The target is an AbiEi antitoxin C-terminal domain-containing protein from Bacillota.

Target sequence: MDNYEEFKRVFAKYDGILTTSKFQEAGYHHKYLKELTDKGFIRKIKRGYYEWQEDEFVSDATIITRLFPDAVVYLLSALYIYDYIDRTPYEWHLAVERDSSRSRFDIKYPKVKPYYIIEKYMSIGKTKINYEGQDINIFDKDRTICDVVRNESKIDREIVNQAIKSYLVDPKKNTSNLLKYAKKMRAENKVRTMIGV

Starting nanobody, numbered sequentially: QVQLQESGGGLVQAGGSLRLSCAASGTIDDIWFMGWYRQAPGKERELVAGITEEGNTNYADSVKGRFTISRDNAKNTVYLQMNSLKPEDTAVYYCAVRVYPGGAFRRGYSYWGQGTQVTVSS

Co-folded model of the target and the binder:
């Protein structure tokens, strides 16, 4: 392929994830996206989104950040990233505003599970961390524990217990924030009972 | 872990045919692309034929009309039917697969076969 090195550089500019529109803005006819796909250089993640897949494999974090910039890493995925649980989640748990389109999350890989929450809860404890070279939106450790408590009936008891145990020994936890968030989320009594603070 | 087993190479006279096969085994995730590559002495490795999960094929211009790629998804096996062989087709032929592991917090990856020699005599 005569333009291989040039296409490789264009994808690298965008951390290996490129949209049809950005490819065309770079001056290339969209027919080359089909050619690159058929030759196994790129994968179509969903309509309009392509991932470089030859020598430099794109991390899940890059895909999540690029496709779902409004989402916040949530529940088991946040627990895993904070090393609060040992089990690798099967899906990226993503908190999104409840009016978000459901079809946008219909991708084959990575597996994603959106949780549609109210707008006012989207900002509570929201932070950014660097994970696998990407600045990801994630709820902080204290908010994450509030989420675990609020959703404990839907989470494996072993995971809930491990998350609480991990949090309690974490020197970077902020129990003042935990209780502040719990109050804002109408879960203060349950958090005090389950966490013992 | 994917393992690749290539077979079907050998010595053949010009105008002859060979059928290469490559079977993927082990812990198999989704194989979204399977391809045959070749490398002649002193030359760079090139894609000869590729086939996507959806069955879309691609061929190098030098083999169009002579080579046919196909895959058997039930056996995770890819085939290269090579007809009207020319001395210029002489190379080591490599099978490669590109996989996307199921689930989350993982990465896609590629596996390469060890190669099989194809020699086309005049």
């Amino acid at each position: 392929m005569d333009n291989y090195e040039e296409f490789k550089r264009v994808f690298a500019k965008y951390d290996g994830i490129l949209t049809t529109s950005k490819f065309q803005e770079a001056g290339y006819h969209h027919k080359y996206l089909k050619e690159l796909t058929d030759k196994g250089f790129i994968r179509k993640i969903k309509r309009g989104y392509y991932e470089w897949q030859e020598d430099e494999f794109v991390s899940d974090a890059t895909i999540i950040t690029r496709l779902f910039p409004d989402a916040v890493v949530y529940l088991l995925s946040a627990l895993y990233i904070y090393d609060y649980i040992d089990r690798t989640p099967y899906e990226w748990h993503l908190a999104v505003e409840r009016d978000s389109s459901r079809s946008r999350f219909d991708i084959k890989y990575p597996k994603v599970k959106p949780y549609y929450i109210i707008e006012k809860y989207m900002s509570i404890g929201k932070t950014k961390i660097n994970y696998e070279g990407q600045d990801i939106n994630i709820f902080d450790k204290d908010r994450t524990i509030c989420d675990v408590v609020r959703n404990e009936s839907k989470i494996d008891r072993e995971i809930v217990n491990q998350a609480i145990k991990s949090y309690l020994v974490d020197p970077k936890k902020n129990t003042s924030n935990l209780l502040k968030y719990a109050k804002k989320m109408r879960a203060e009594n349950k958090v005090r009972t389950m966490i013992g603070v | 872990q994917v393992q690749l087993q290539e077979s079907g190479g050998g010595l053949v006279q010009a105008g002859g045919s060979l059928r290469l096969s490559c079977a993927a085994s082990g812990t198999i995730d989704d194989i979204w692309f399977m391809g045959w590559y070749r490398q002649a002495p002193g030359k760079e490795r090139e894609l000869v034929a590729g086939i996507t999960e959806e069955g879309n094929t691609n061929y190098a211009d030098s083999v169009k009309g002579r080579f046919t790629i196909s895959r058997d998804n039930a056996k995770n096996t890819v085939y290269l039917q090579m007809n009207s062989l020319k001395p210029e087709d002489t190379a080591v032929y490599y099978c490669a697969v590109r996989v996307y592991p199921g689930g989350a917090f993982r990465r896609g990856y590629s596996y390469w076969g060890q190669g099989t020699q194809v020699t086309v005599s005049s």

All structures and outcomes here are computed predictions, and real binding may differ.

## Round 1: Positions 33 and 101

The binder's CDR1 residue Phe33 rests against the target's Lys39 and Gly40, while Pro101 in CDR3 grazes target Tyr109. Is predicted binding worse or better with phenylalanine 33 to serine and proline 101 to glutamate?

Result: Much worse. The variant has no reliable modelled placement. Losing an aromatic surface or loosening the loop could be responsible.

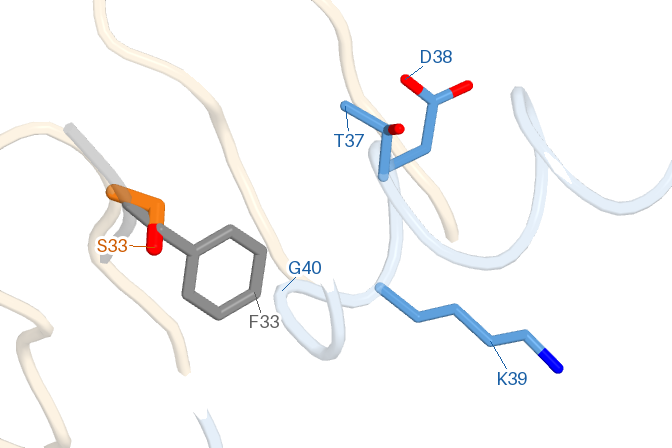
Phenylalanine 33 to serine, overlaid on the earlier pose near target Lys39 and Gly40, with the old side chain gray, the new orange and the target blue. Here and below, any dashes link polar atoms that lie close in one sampled model; the text counts only contacts that most of the models share.

## Round 2: Position 100

CDR3's Tyr100 lies against target Arg43 and Tyr109. Would tyrosine 100 to arginine make a stronger or weaker candidate?

Result: Stronger, the model suggests. Arginine keeps the Tyr109 contact and forms a salt bridge with target Asp60, which probably explains the gain. Target Lys108 also switches partners, from binder Asp30 to binder Glu54. This variant becomes the parent sequence.

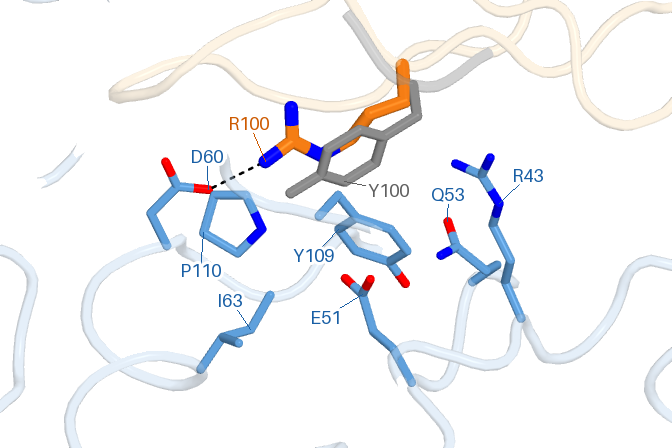
Tyrosine 100 to arginine, with target Arg43, Asp60 and Tyr109.

## Round 3: Positions 32 and 54

CDR1's Trp32 covers target Gly40, Arg43 and Gln53, and CDR2's Glu54 pairs with target Lys108. What is the computed verdict on tryptophan 32 to aspartate with glutamate 54 to serine?

Result: Strongly detrimental. Aspartate hardly reaches Gln53, and serine finds no lasting partner. A broad ring and a salt bridge disappear together, so either loss may matter.

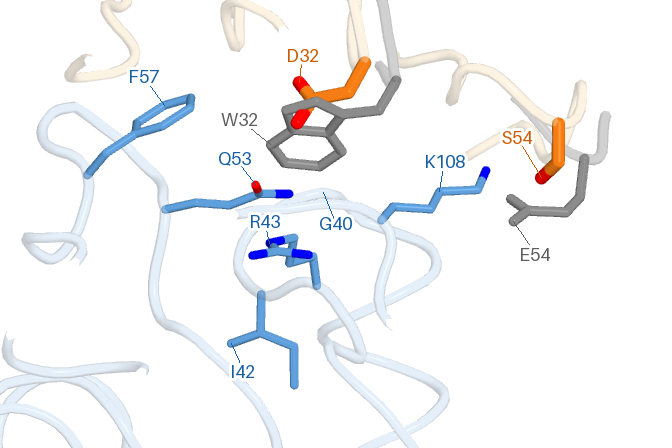
Tryptophan 32 to aspartate and glutamate 54 to serine, with target Arg43, Gln53 and Lys108.

## Round 4: Positions 102 and 105

In CDR3, Gly102 brushes target Tyr90. Phe105 nestles among target Ser77, Tyr80, Ile81, Thr88, Pro89, Trp92 and Tyr131, its backbone hydrogen-bonded to Asp60. Is predicted binding gained or reduced with glycine 102 to leucine and phenylalanine 105 to serine?

Result: Greatly reduced. Leucine leans on Tyr90, but serine leaves the pocket, and binder Gly103 and Ala104 lose their backbone bonds to target Lys111 and Tyr90. Emptying a largely hydrophobic pocket is a plausible cause, though both mutations could contribute.

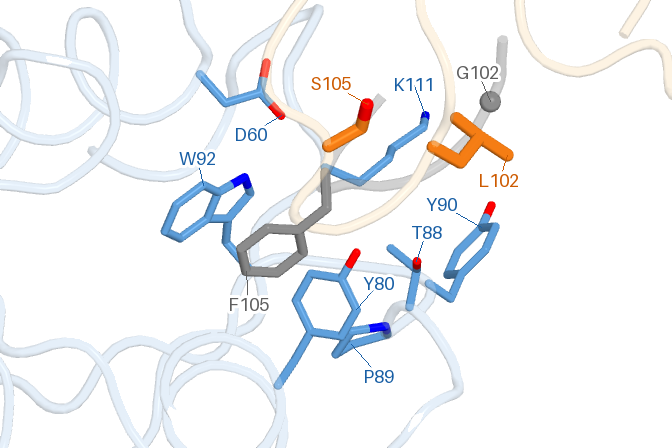
Glycine 102 to leucine and phenylalanine 105 to serine, with target Tyr80, Tyr90 and Trp92.

## Round 5: Positions 100 and 102

The binder's Arg100 pairs with target Asp60 and touches Tyr109, while Gly102 skims Tyr90. Is modelled binding worse or better with arginine 100 to leucine and glycine 102 to leucine?

Result: Neither; about the same. Leu100 lies against target Arg43, Lys108 and Tyr109, and Leu102 makes little contact. Nonpolar packing may offset the lost salt bridge. The parent sequence stays.

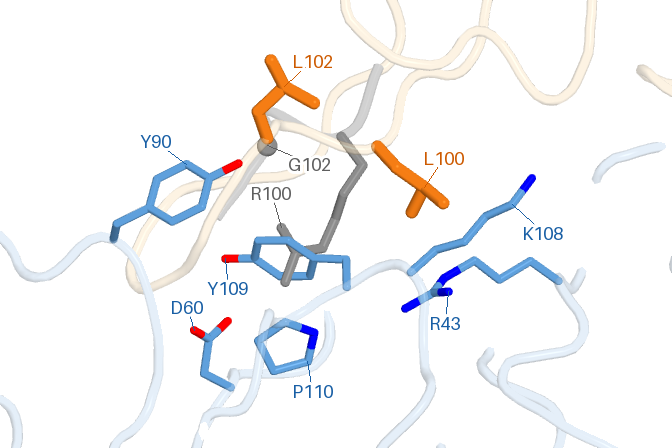
Arginine 100 and glycine 102 each to leucine, with target Arg43, Tyr90 and Tyr109.

## Round 6: Position 98

CDR3's Arg98 hydrogen-bonds to the backbone of target Gly40 and pairs with the target's Glu54. Would arginine 98 to leucine give a stronger or weaker candidate?

Result: Far weaker, by prediction. Leucine only grazes Gly40. Its side chain has neither charge nor hydrogen-bond donors, which this site appears to need.

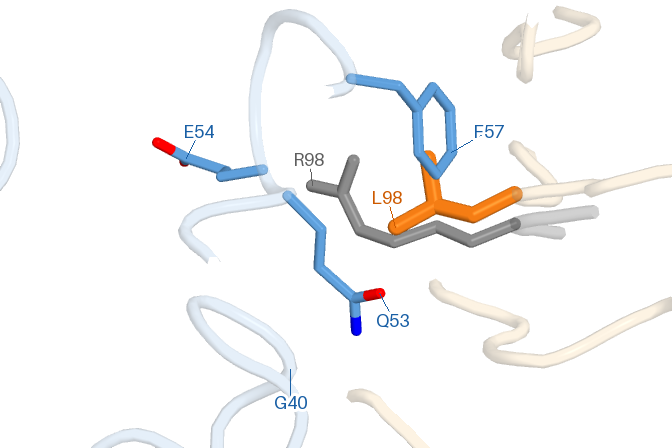
Arginine 98 to leucine, with target Gly40 and Glu54.

## Round 7: Position 110

CDR3's Ser110 lightly touches target Phe57. What is the predicted verdict on serine 110 to asparagine?

Result: Neutral. Asparagine sits more fully against Phe57, but this peripheral contact seems to add little. The mutation is not kept.

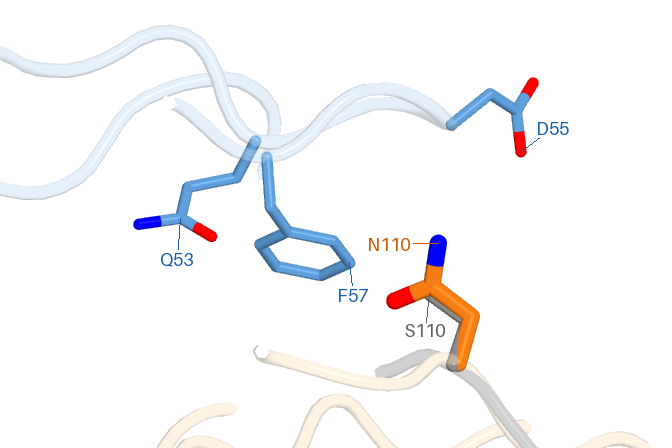
Serine 110 to asparagine, beside target Phe57.

## Round 8: Positions 33 and 100

The binder's Phe33 meets target Lys39 and Gly40, and Arg100 meets Asp60 and Tyr109. Is computed binding gained or reduced with phenylalanine 33 to tyrosine and arginine 100 to tyrosine?

Result: Reduced. Tyr33 adds hydrogen bonds to the backbone of target Asp38 and Lys39. Tyr100 touches target Arg43, Phe57, Lys108 and Tyr109 but gives up Asp60, and binder Gly103 loses its backbone bond. Undoing round 2 may explain the decline, leaving Tyr33's own effect uncertain.

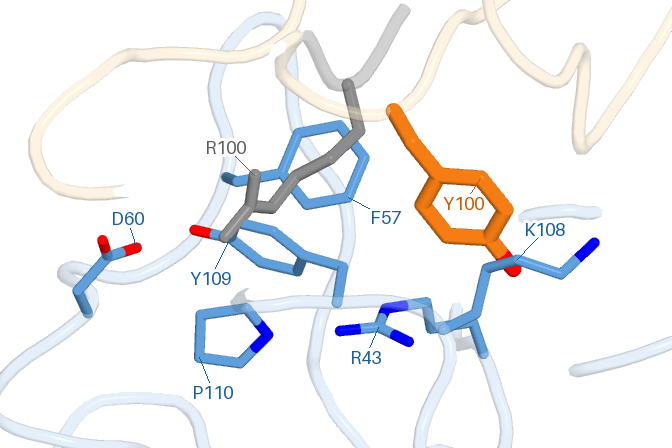
Arginine 100 to tyrosine, with target Arg43, Phe57, Asp60 and Tyr109.

## Round 9: Position 32

The binder's Trp32 spans target Gly40, Arg43 and Gln53. Is predicted binding worse or better with tryptophan 32 to asparagine?

Result: Much worse. Asparagine hydrogen-bonds to Gln53, but the ring's packing is gone, and binder Arg100 now sits near the like-charged target Arg43. A small polar group apparently cannot replace that broad surface.

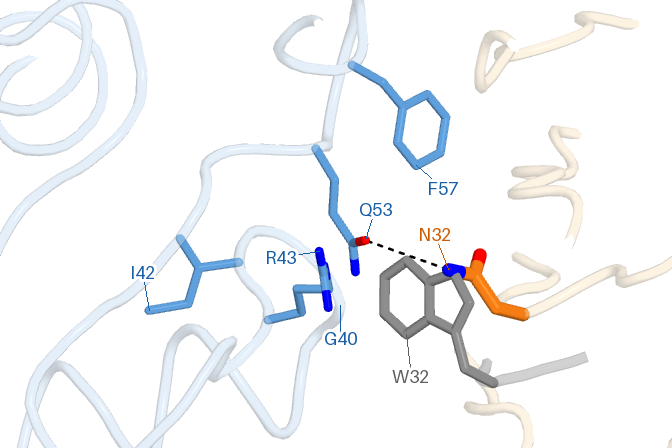
Tryptophan 32 to asparagine, with target Gly40, Arg43 and Gln53.

## Round 10: Positions 104 and 105

CDR3's Ala104 bonds to the backbone of target Tyr90 and touches Glu91 and Trp92, while Phe105 fills its pocket. Would alanine 104 to isoleucine with phenylalanine 105 to isoleucine be a stronger or weaker candidate?

Result: Weaker, the model suggests. Ile104 takes over part of the pocket and bonds to the backbone of target Pro89, leaving Ile105 only Tyr80 and Tyr131. The loop appears to shift, so hydrophobic character alone may not preserve the fit.

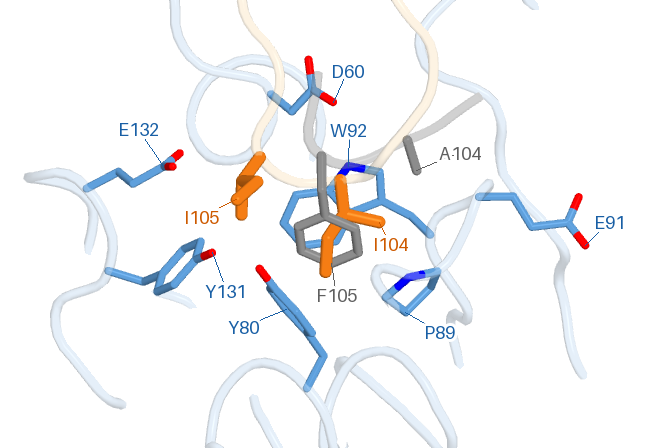
Alanine 104 and phenylalanine 105 each to isoleucine, with target Tyr80, Pro89 and Trp92.

## Round 11: Position 32

The parent sequence has Trp32 against target Gly40, Arg43 and Gln53. What is the computed verdict on tryptophan 32 to glutamine?

Result: Strongly detrimental. Glutamine turns to hydrogen-bond with target Tyr109, and binder Phe33 and Leu47 lose contact with target Lys39. As with asparagine, the missing ring is the likely cause.

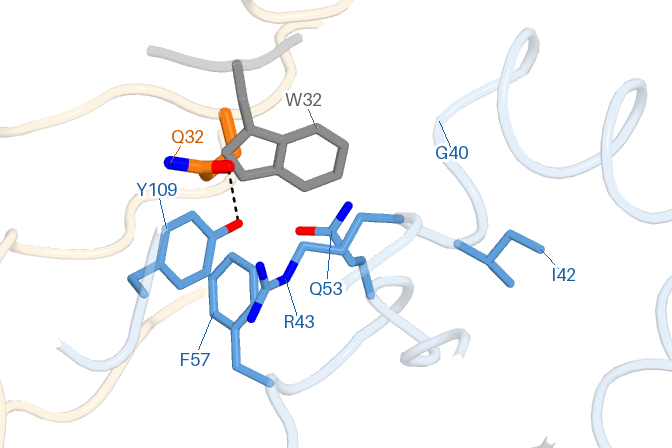
Tryptophan 32 to glutamine, with target Arg43, Gln53 and Tyr109.

## Round 12: Position 109

The binder's own Tyr109, in CDR3, just reaches target Phe57. Is predicted binding gained or reduced with tyrosine 109 to arginine?

Result: Reduced. Arginine's contact is equally faint, but salt bridges vanish between binder Glu54 and target Lys108, and between binder Arg98 and target Glu54. The added charge may disturb the arginine-rich loop indirectly.

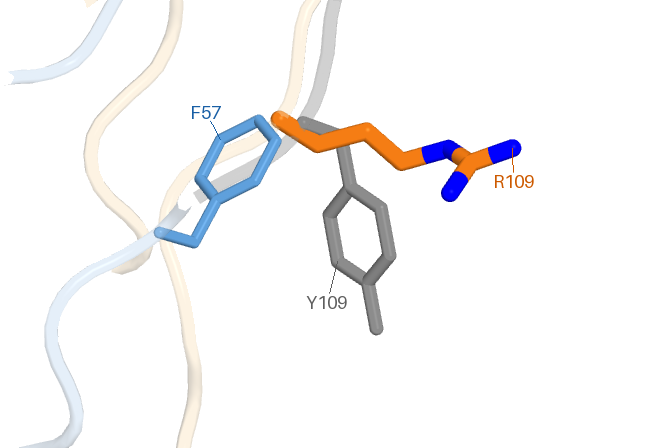
Tyrosine 109 to arginine, beside target Phe57.

## Round 13: Position 105

The binder's Phe105 occupies the pocket lined by target Tyr80, Trp92 and Tyr131. Is modelled binding worse or better with phenylalanine 105 to glycine?

Result: Much worse. Glycine only skims target Trp92, Tyr131 and Glu132, and the backbone bonds of binder Gly103 and Ala104 break, as in round 4. This single mutation suggests that the ring anchors the whole loop tip.

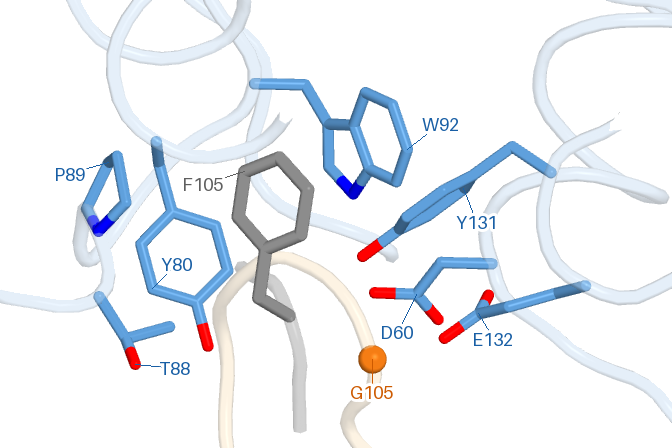
Phenylalanine 105 to glycine, with target Tyr80, Trp92 and Tyr131.

## Round 14: Position 107

CDR3's Arg107 has no persistent contact with the target. Would arginine 107 to glutamate make a stronger or weaker candidate?

Result: Weaker, by prediction. Glutamate finds no partner either. Binder Arg106 gains a backbone partner in target Pro89 and Phe105 loses target Thr88, but these small shifts do not clearly explain the decline.

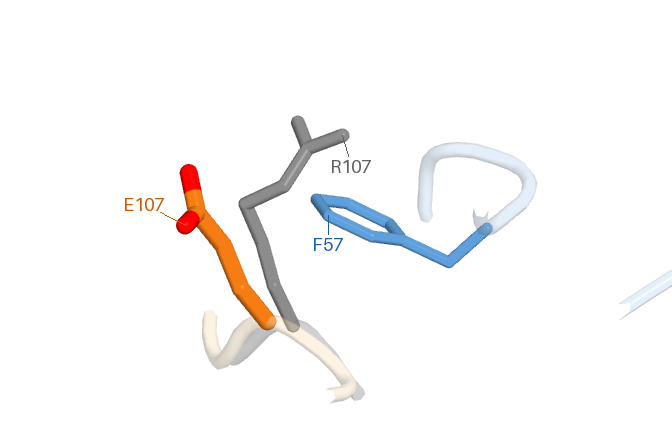
Arginine 107 to glutamate, with target Phe57.

## Round 15: Positions 108 and 109

The binder's Gly108 and Tyr109 both graze target Phe57. What is the predicted verdict on glycine 108 to serine with tyrosine 109 to glutamine?

Result: Beneficial. Ser108 hydrogen-bonds to target Gln53 and rests on Phe57, while Gln109 stays marginal. Binder Arg106 and Arg107 gain contacts with target Asp60 and Ser59 respectively, and binder Asp30 pairs with target Arg43. The loop may be better seated, though neither mutation can be credited alone. Both are kept.

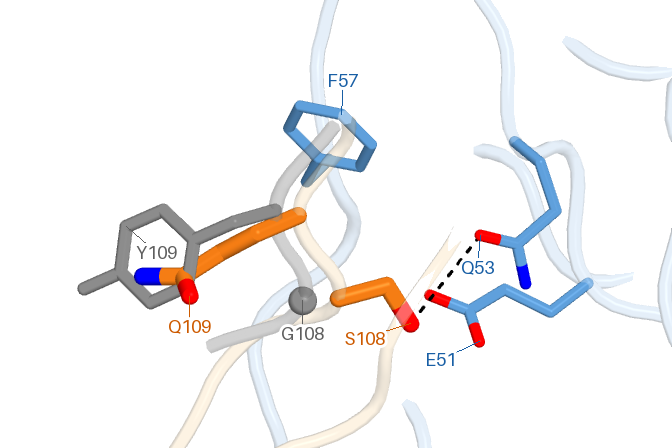
Glycine 108 to serine and tyrosine 109 to glutamine, with target Gln53 and Phe57.

## What the predictions favor

The best design carries Arg100, Ser108 and Gln109, and is predicted to bind far better than the starting nanobody.

Final sequence: QVQLQESGGGLVQAGGSLRLSCAASGTIDDIWFMGWYRQAPGKERELVAGITEEGNTNYADSVKGRFTISRDNAKNTVYLQMNSLKPEDTAVYYCAVRVRPGGAFRRSQSYWGQGTQVTVSS

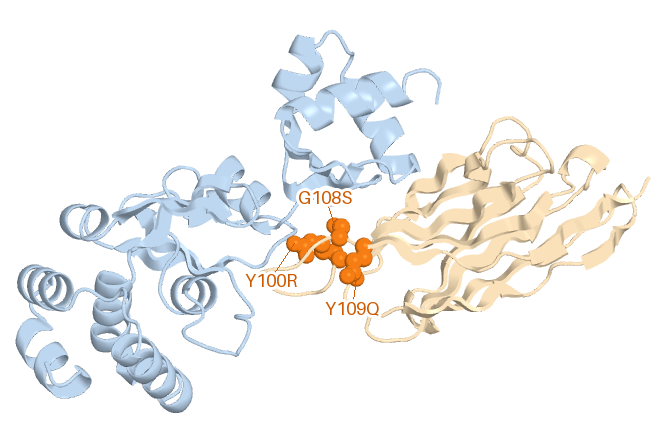
The final complex, with the target pale blue, the binder pale orange and the changed side chains as orange spheres.

The predictions favor three main anchors on the binder: Phe105 in the target's aromatic pocket, Trp32 across target Gly40, Arg43 and Gln53, and Arg98 reaching target Gly40 and Glu54. Binder Gly103 and Ala104 support the pocket contact through backbone hydrogen bonds.

Around these, the model prefers arginine over tyrosine at binder position 100, facing target Asp60, although leucine is tolerated alongside Leu102. Serine at 108 with glutamine at 109 suits the edge by target Gln53 and Phe57. The best design also retains an aromatic ring at 33, and acidic residues at 30, 53 and 54 opposite target Arg43 and Lys108.

The changes to avoid are shrinking the rings at binder positions 32 and 105, making 98 nonpolar, and placing glutamate at 107 or arginine at 109. An extra hydrogen bond is not expected to make up for a lost anchor.